Interviewer: What surface of the target does the binder cover?

Designer: A mostly helical patch with adjoining loops, on a DUF6471 domain-containing protein from Corallincola. The structures and the changes in binding are all a model's predictions for each variant, not measurements.

Interviewer: The target sequence is: MTTDTPPAFDSVIKRLVRTMMAQSGMTYAELSKQLYLQFGTTQLDNNLRSKVNKGKMSADLFIQILSVCKFSVSPEIVKQVIEATQSQ

The starting antibody Fv, numbered sequentially along each chain, is: VH: QVQLQQSGAEVMKPGASVKISCKGTGYTFTDSVMEWVKQRPGHGLERIGEIFLPFDDTNYNEKFRGKATFTADKSSKTAYMQLSSLTSEDSAVYYCARMTIGGEPTGYWGQGTSVTVSS VL: DVLMTQTPLSLPVSLGDQASISCRSSQSLDNLLGNSFLEWYLQKPGQSPKLLIYKASNRFSGVPDRFSGSGSGTDFTLKISRVEAEDLGVYYCFQISNTPDTFGGGTKLEIK

Structure prediction before any mutation:
Amino acid sequence: MTTDTPPAFDSVIKRLVRTMMAQSGMTYAELSKQLYLQFGTTQLDNNLRSKVNKGKMSADLFIQILSVCKFSVSPEIVKQVIEATQSQ
Amino acid sequence: QVQLQQSGAEVMKPGASVKISCKGTGYTFTDSVMEWVKQRPGHGLERIGEIFLPFDDTNYNEKFRGKATFTADKSSKTAYMQLSSLTSEDSAVYYCARMTIGGEPTGYWGQGTSVTVSS
Amino acid sequence: DVLMTQTPLSLPVSLGDQASISCRSSQSLDNLLGNSFLEWYLQKPGQSPKLLIYKASNRFSGVPDRFSGSGSGTDFTLKISRVEAEDLGVYYCFQISNTPDTFGGGTKLEIK
């Protein structure tokens, strides 16, 4: 059964991170490796998967993921994220 | 303070297998990447592959798929590379190396392990 | 896989010469912040490789300032302003931006 409510912010973040991983060909292991190599950021498998699955992460981790995945944020993506915060 | 200590030289017969160890101290072993590199006499460095320890995730150069197998024992802080079905082409010095990390350039290499395959 | 091409393969010099070594990658080594994940190593005869330069242009601790790295994207250069005898050996570039991590083929710096 589907709902008519707009997607929650966390759901938008989850979808966006998974899109970044798919476009860049990143597995969780490779994403975690590149976060470590490029930024010194340590993410254990369970922590990274959980943060992505829940759409809950710190802003710095999210920006690091953007950078590692070489993902450009379009104005349309910014609009989607902002609309998700306002629907709550 | 980072140290990568490899096992000693090996003389092997064709068709045998050998397991090379690399003990890493002076850093957090379990969060790291361990690289394995081959160098034949008079040749350049040839990447065999790597293991990313938090996930035990291995990545092999296609040339070495089926030849090399990486494992690690996190409690003893030791990485291993097994080479199977040895031939004279496998006679080389083998290095383990720690990858440089973020803002901390830590590209340390082990001393090398010589493997000689004699007929 | 990211292919790393070094030129020249051999670079004969006289002591005191300037030396320049090129490394080209088949894909960009940059992240969105503009950091280039390219390293330079020197392997002297009978020794393990030693790190010289990381992130394309940063000298590792203890590396003399006659060594400089430059470049971004896919094109990188290592320069030695005045070659000394201790600089002889084989130079390798190495990328860590994309799995699998890959070496260049090496450049042998040797006396004419």

The first trial is light-chain L33E/S97D, in CDR-L1 and CDR-L3. How does it fare?

Designer: It comes out behind in the prediction. Both swaps add negative charge, but neither this variant nor the starting design settles reliably on the target, so contacts cannot say why. The start remains the baseline.

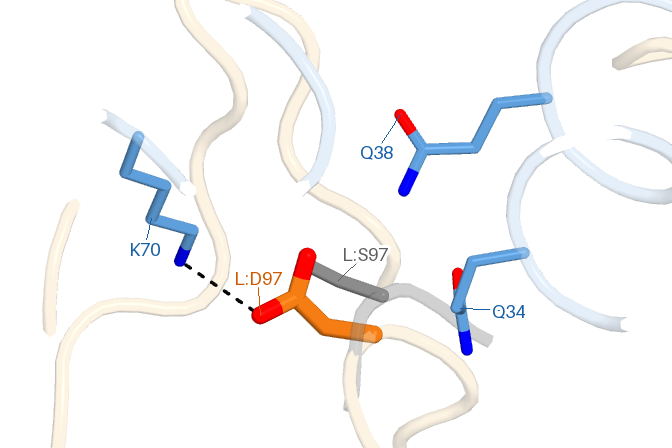
Light-chain S97D with target Q34, Q38 and K70, showing the old side chain in gray, the new in orange and target residues in blue. Only one of the repeated predictions is pictured each time, with dashes for its possible hydrogen bonds; the text counts only contacts that most of the models share.

Interviewer: What about light-chain L33H alone?

Designer: It is less likely to bind, by the model, and is dropped. A polar ring replaces a greasy side chain. With L33E, that hints that the position prefers hydrophobic residues, though the placement is still uncertain.

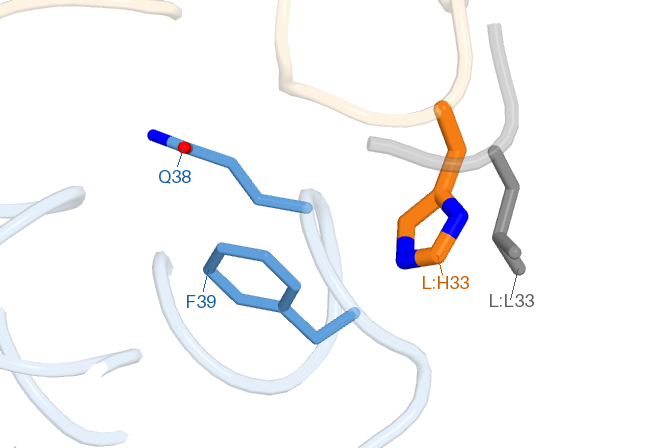
Light-chain L33H with target Q38 and F39, the old binder laid onto the new pose.

Interviewer: And light-chain F37Y, in CDR-L1?

Designer: That swap is predicted to be harmful, so the baseline stands. It adds only a hydroxyl, and there is no dependable structure to explain the cost.

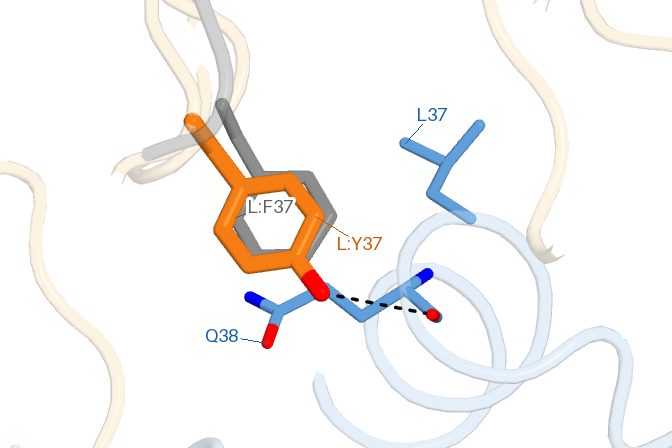
Light-chain F37Y with target L37 and Q38.

Interviewer: Next, heavy-chain G102N in CDR-H3, with light-chain L33I?

Designer: The prediction hardly moves, and neither is kept. Glycine gives way to an amide and leucine to its equally hydrophobic isomer, but the binding position remains unresolved.

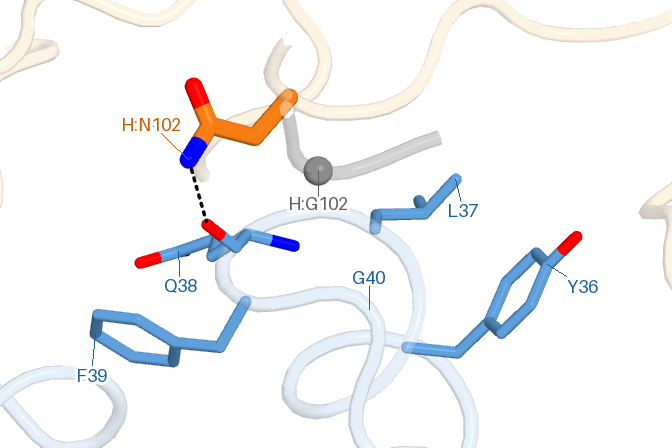
Heavy-chain G102N with target Y36, L37, Q38, F39 and G40.

Interviewer: What does light-chain N98Y do in CDR-L3?

Designer: It is predicted to be harmless, but no help. The large aromatic side chain does not settle the complex either, so asparagine stays.

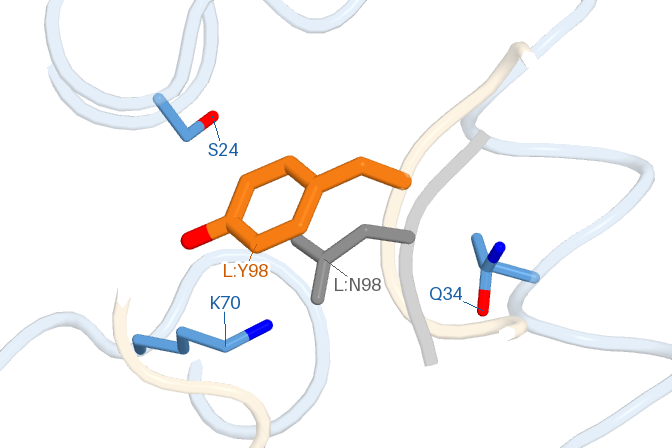
Light-chain N98Y with target S24, Q34 and K70.

Interviewer: How about heavy-chain D31F/F55I, in CDR-H1 and CDR-H2?

Designer: This pair comes out ahead in the prediction and becomes the baseline. The antibody now has a well-defined place on the target. Heavy-chain F31 lies against target Y36, T42 and L44, and its backbone hydrogen-bonds to Y36. Heavy-chain I55 rests on target A29 and D45. A phenyl ring plausibly suits that largely nonpolar patch better than aspartate, which is costly to strip of water, but the two swaps share the credit.

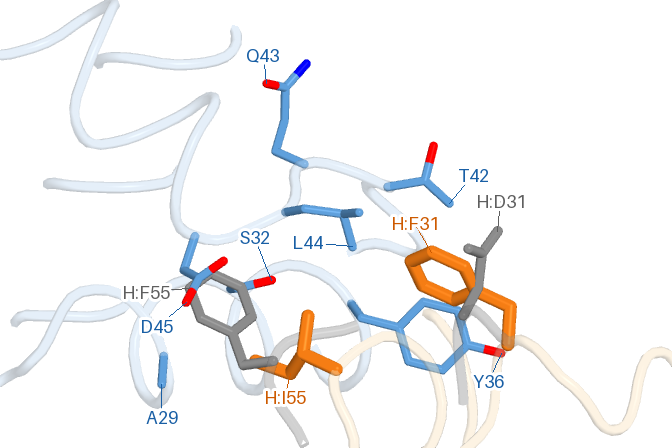
Heavy-chain D31F/F55I with target A29, S32, Y36, T42, Q43, L44 and D45.

Interviewer: Then heavy-chain V33A/F52M/T100S, one in each heavy-chain CDR?

Designer: The model makes it less likely to bind, and it is discarded. In the baseline, heavy-chain V33 touches target K33 and L37, heavy-chain F52 covers target S32, K33 and Y36, and heavy-chain T100 grazes target L37. After the swaps, the placement turns uncertain. Trimming two side chains and making a rigid ring flexible probably loosens the fit against this helix, though no single swap can be blamed.

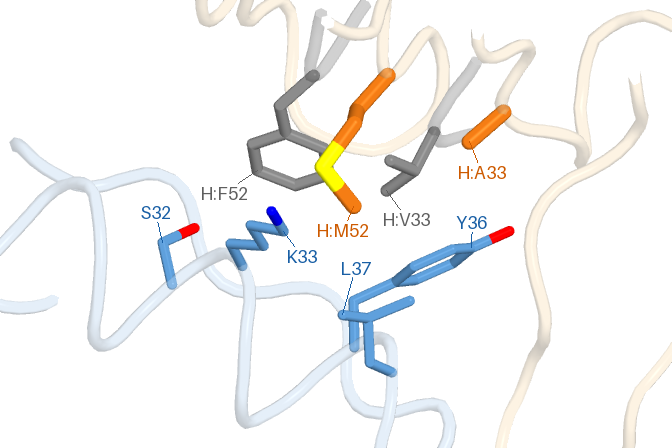
Heavy-chain V33A/F52M with target S32, K33, Y36 and L37.

Interviewer: What happens with light-chain F37V?

Designer: It comes out about level in the prediction and is not kept. The ring leans on target Q38, whereas valine makes no lasting contact. Hydrogen bonds from the light-chain S28 backbone to target K70 and from light-chain T99 to target K33 also vanish. These contacts appear dispensable.

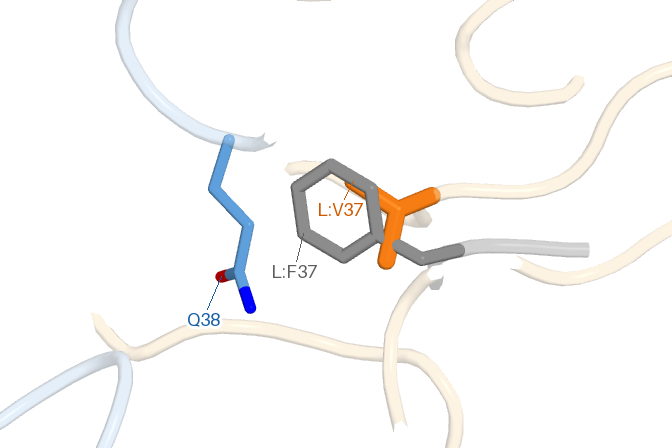
Light-chain F37V with target Q38.

Interviewer: And heavy-chain I55F with light-chain N31D, in CDR-L1?

Designer: Binding is about as likely as before, by the model, so the baseline holds. Heavy-chain F55 keeps target A29 but trades D45 for S32, and heavy-chain V33 gains target Y36. Light-chain D31, lacking asparagine's side-chain donor, loses the hydrogen bond to target S67. So does the light-chain L32 backbone, and the same light-chain S28 and T99 bonds go. Since restoring phenylalanine is tolerated here, D31F may be the more important of the earlier heavy-chain pair.

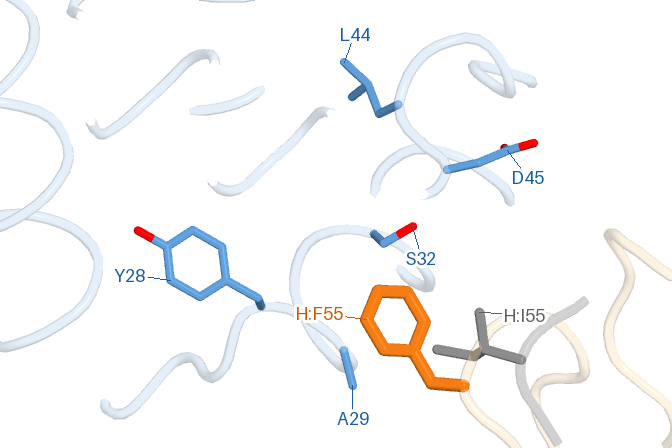
Heavy-chain I55F with target Y28, A29, S32, L44 and D45.

Interviewer: What of heavy-chain V33A with light-chain S97K?

Designer: It falls far behind in the prediction and is dropped. The baseline has heavy-chain V33 against target K33 and L37, and light-chain S97 hydrogen-bonded to target K70. The variant has no reliable placement. Alanine may leave a gap, while the new lysine may repel K70. Both trials containing V33A lose ground, but neither isolates it.

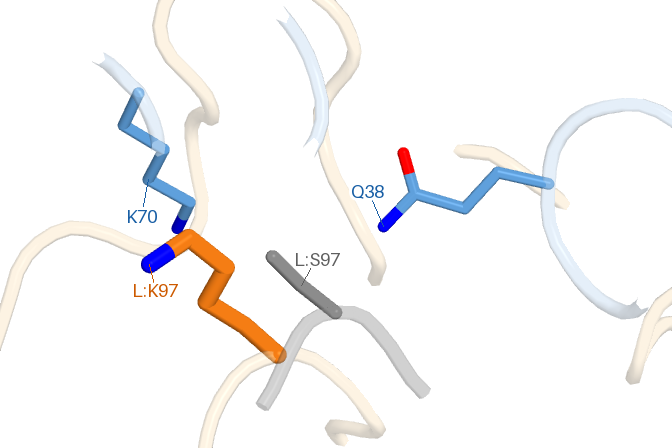
Light-chain S97K with target Q38 and K70, the variant laid onto the earlier design's pose.

Interviewer: And light-chain L33I on its own?

Designer: That is predicted to be harmless, with no gain to carry forward. Leucine sits against target F39, while isoleucine only brushes F39 and S67. Hydrophobic character may matter more here than exact shape.

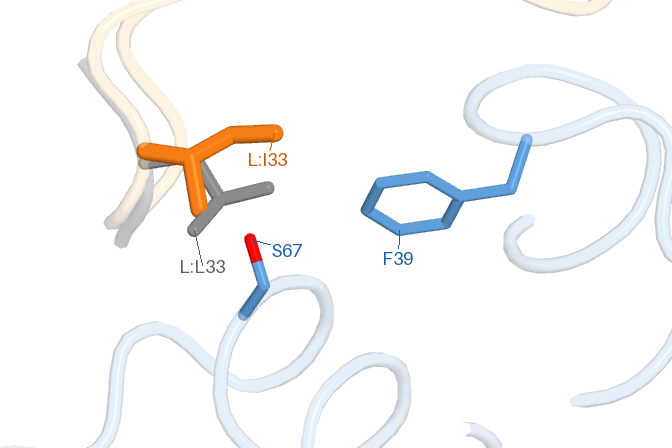
Light-chain L33I with target F39 and S67.

Interviewer: How does light-chain L32I/F37Y, both in CDR-L1, compare?

Designer: The prediction is about even, leaving the baseline unchanged. Light-chain I32 keeps the contact and backbone hydrogen bond with target S67 but loses L66. Light-chain Y37 stays against target Q38 and adds a hydrogen bond to its backbone. Meanwhile light-chain L33 leaves target F39, and the light-chain S28 and T99 bonds disappear again. Gains and losses may cancel. F37Y is predicted to be harmful in the starting design, so its effect seems to depend on context.

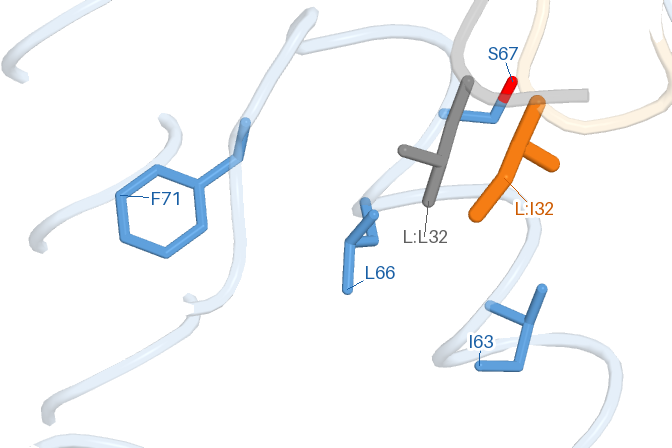
Light-chain L32I with target I63, L66, S67 and F71.

Interviewer: Next, heavy-chain I101V in CDR-H3, with light-chain L32Y/T99L in CDR-L1 and CDR-L3?

Designer: This variant is more likely to bind, by the model, and all three swaps enter the baseline. Heavy-chain V101, though smaller, meets target Y36 more fully than isoleucine does. Light-chain Y32 keeps target L66 and S67, reaches F71, and exchanges the backbone bond to S67 for hydrogen bonds to the backbone of F71 and S72. Light-chain L99 gives up threonine's hydrogen bonds to target E30, K33 and Q34, and simply lies against E30 and Q34. Better surface fit may outweigh the lost polar bonds, but the contributions cannot be separated.

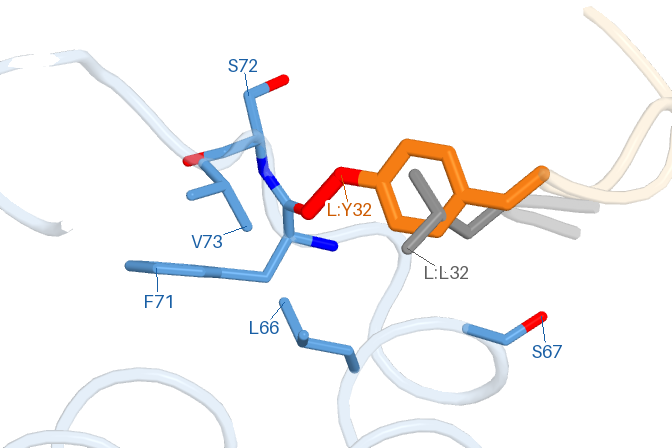
Light-chain L32Y with target L66, S67, F71, S72 and V73.

Interviewer: What about light-chain I96Q, in CDR-L3?

Designer: It comes out far ahead in the prediction and becomes the baseline. Isoleucine grazes target Q38, and glutamine grazes L37 instead. Elsewhere, heavy-chain G102 loses a backbone hydrogen bond to target Y36, light-chain S97 loses its bond to target K70, and light-chain L99 leaves target E30. Heavy-chain D57 even ends up near the like-charged E30. The contacts do not explain the gain. Glutamine might support the neighboring loops better, but that is a guess.

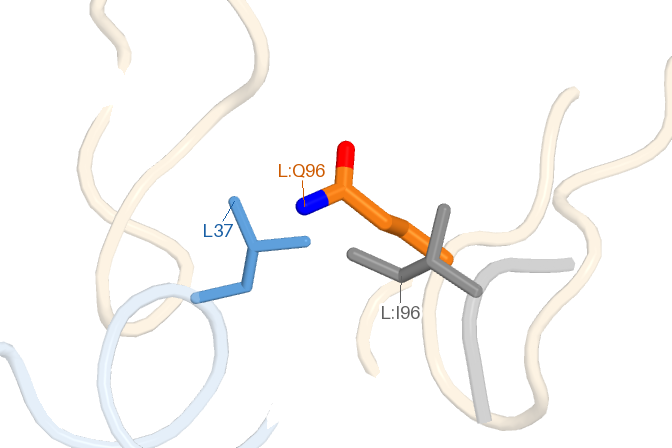
Light-chain I96Q with target L37.

Interviewer: And heavy-chain I55F/G102I with light-chain Y32F?

Designer: Together they are predicted to be very harmful, and none is kept. Heavy-chain F55 adds target S32 to its contacts with A29, L44 and D45, while heavy-chain P54 loses L44. Heavy-chain I102 retains glycine's backbone hydrogen bond with target L37 and adds contact with Q38. Light-chain F32, without the hydroxyl, loses target L66 and only skims S67. As I55F is tolerated in an earlier trial, I suspect that lost light-chain contact, or strain from a branched residue replacing glycine, but neither is isolated.

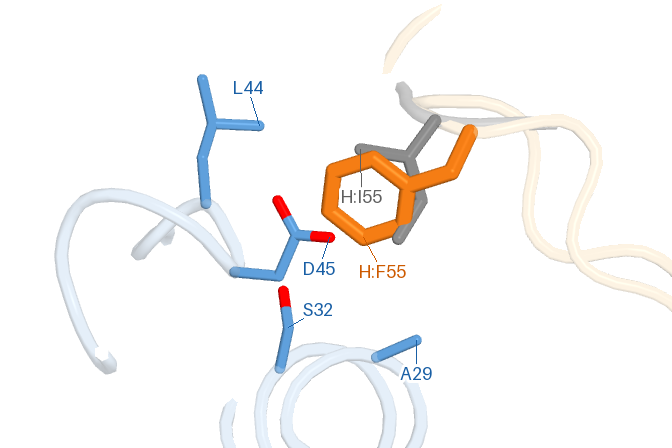
Heavy-chain I55F with target A29, S32, L44 and D45.

Interviewer: Which design is best overall?

Designer: The one with heavy-chain D31F/F55I/I101V and light-chain L32Y/I96Q/T99L. It is far more likely to bind than the start, by the model, and its predicted interface is well defined.

Its sequence is: VH: QVQLQQSGAEVMKPGASVKISCKGTGYTFTFSVMEWVKQRPGHGLERIGEIFLPIDDTNYNEKFRGKATFTADKSSKTAYMQLSSLTSEDSAVYYCARMTVGGEPTGYWGQGTSVTVSS VL: DVLMTQTPLSLPVSLGDQASISCRSSQSLDNYLGNSFLEWYLQKPGQSPKLLIYKASNRFSGVPDRFSGSGSGTDFTLKISRVEAEDLGVYYCFQQSNLPDTFGGGTKLEIK

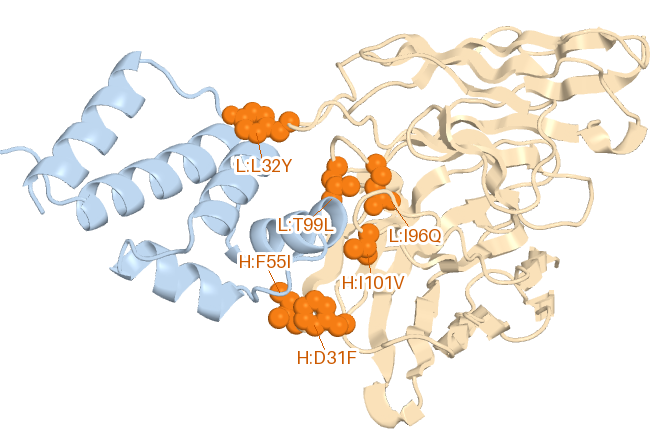
The whole final complex, with the target in pale blue, the binder in pale orange and side chains that differ from the start as orange spheres.

Interviewer: So what does this target want from a binder?

Designer: The predictions favor hydrophobic cover over target K33, Y36, L37 and nearby L44. That comes from aromatic heavy-chain F31 and F52, with aliphatic V33, I55, M99 and V101. Heavy-chain E50 forms a salt bridge with target K33, and heavy-chain G102 bonds backbone to backbone with target L37.

On the light chain, they favor tyrosine at 32 against target L66 and S67, leucine at 99 against target Q34, and glutamine at 96, the clearest single gain despite little direct contact. Light-chain N98 hydrogen-bonds to target K70, while light-chain 37 tolerates some variety.

They argue against polar residues at light-chain 33. On the weaker evidence of combined swaps, they also discourage shrinking heavy-chain V33, replacing the heavy-chain F52 ring, putting a charge at light-chain 97, and pairing a branched heavy-chain 102 with loss of the light-chain Y32 hydroxyl.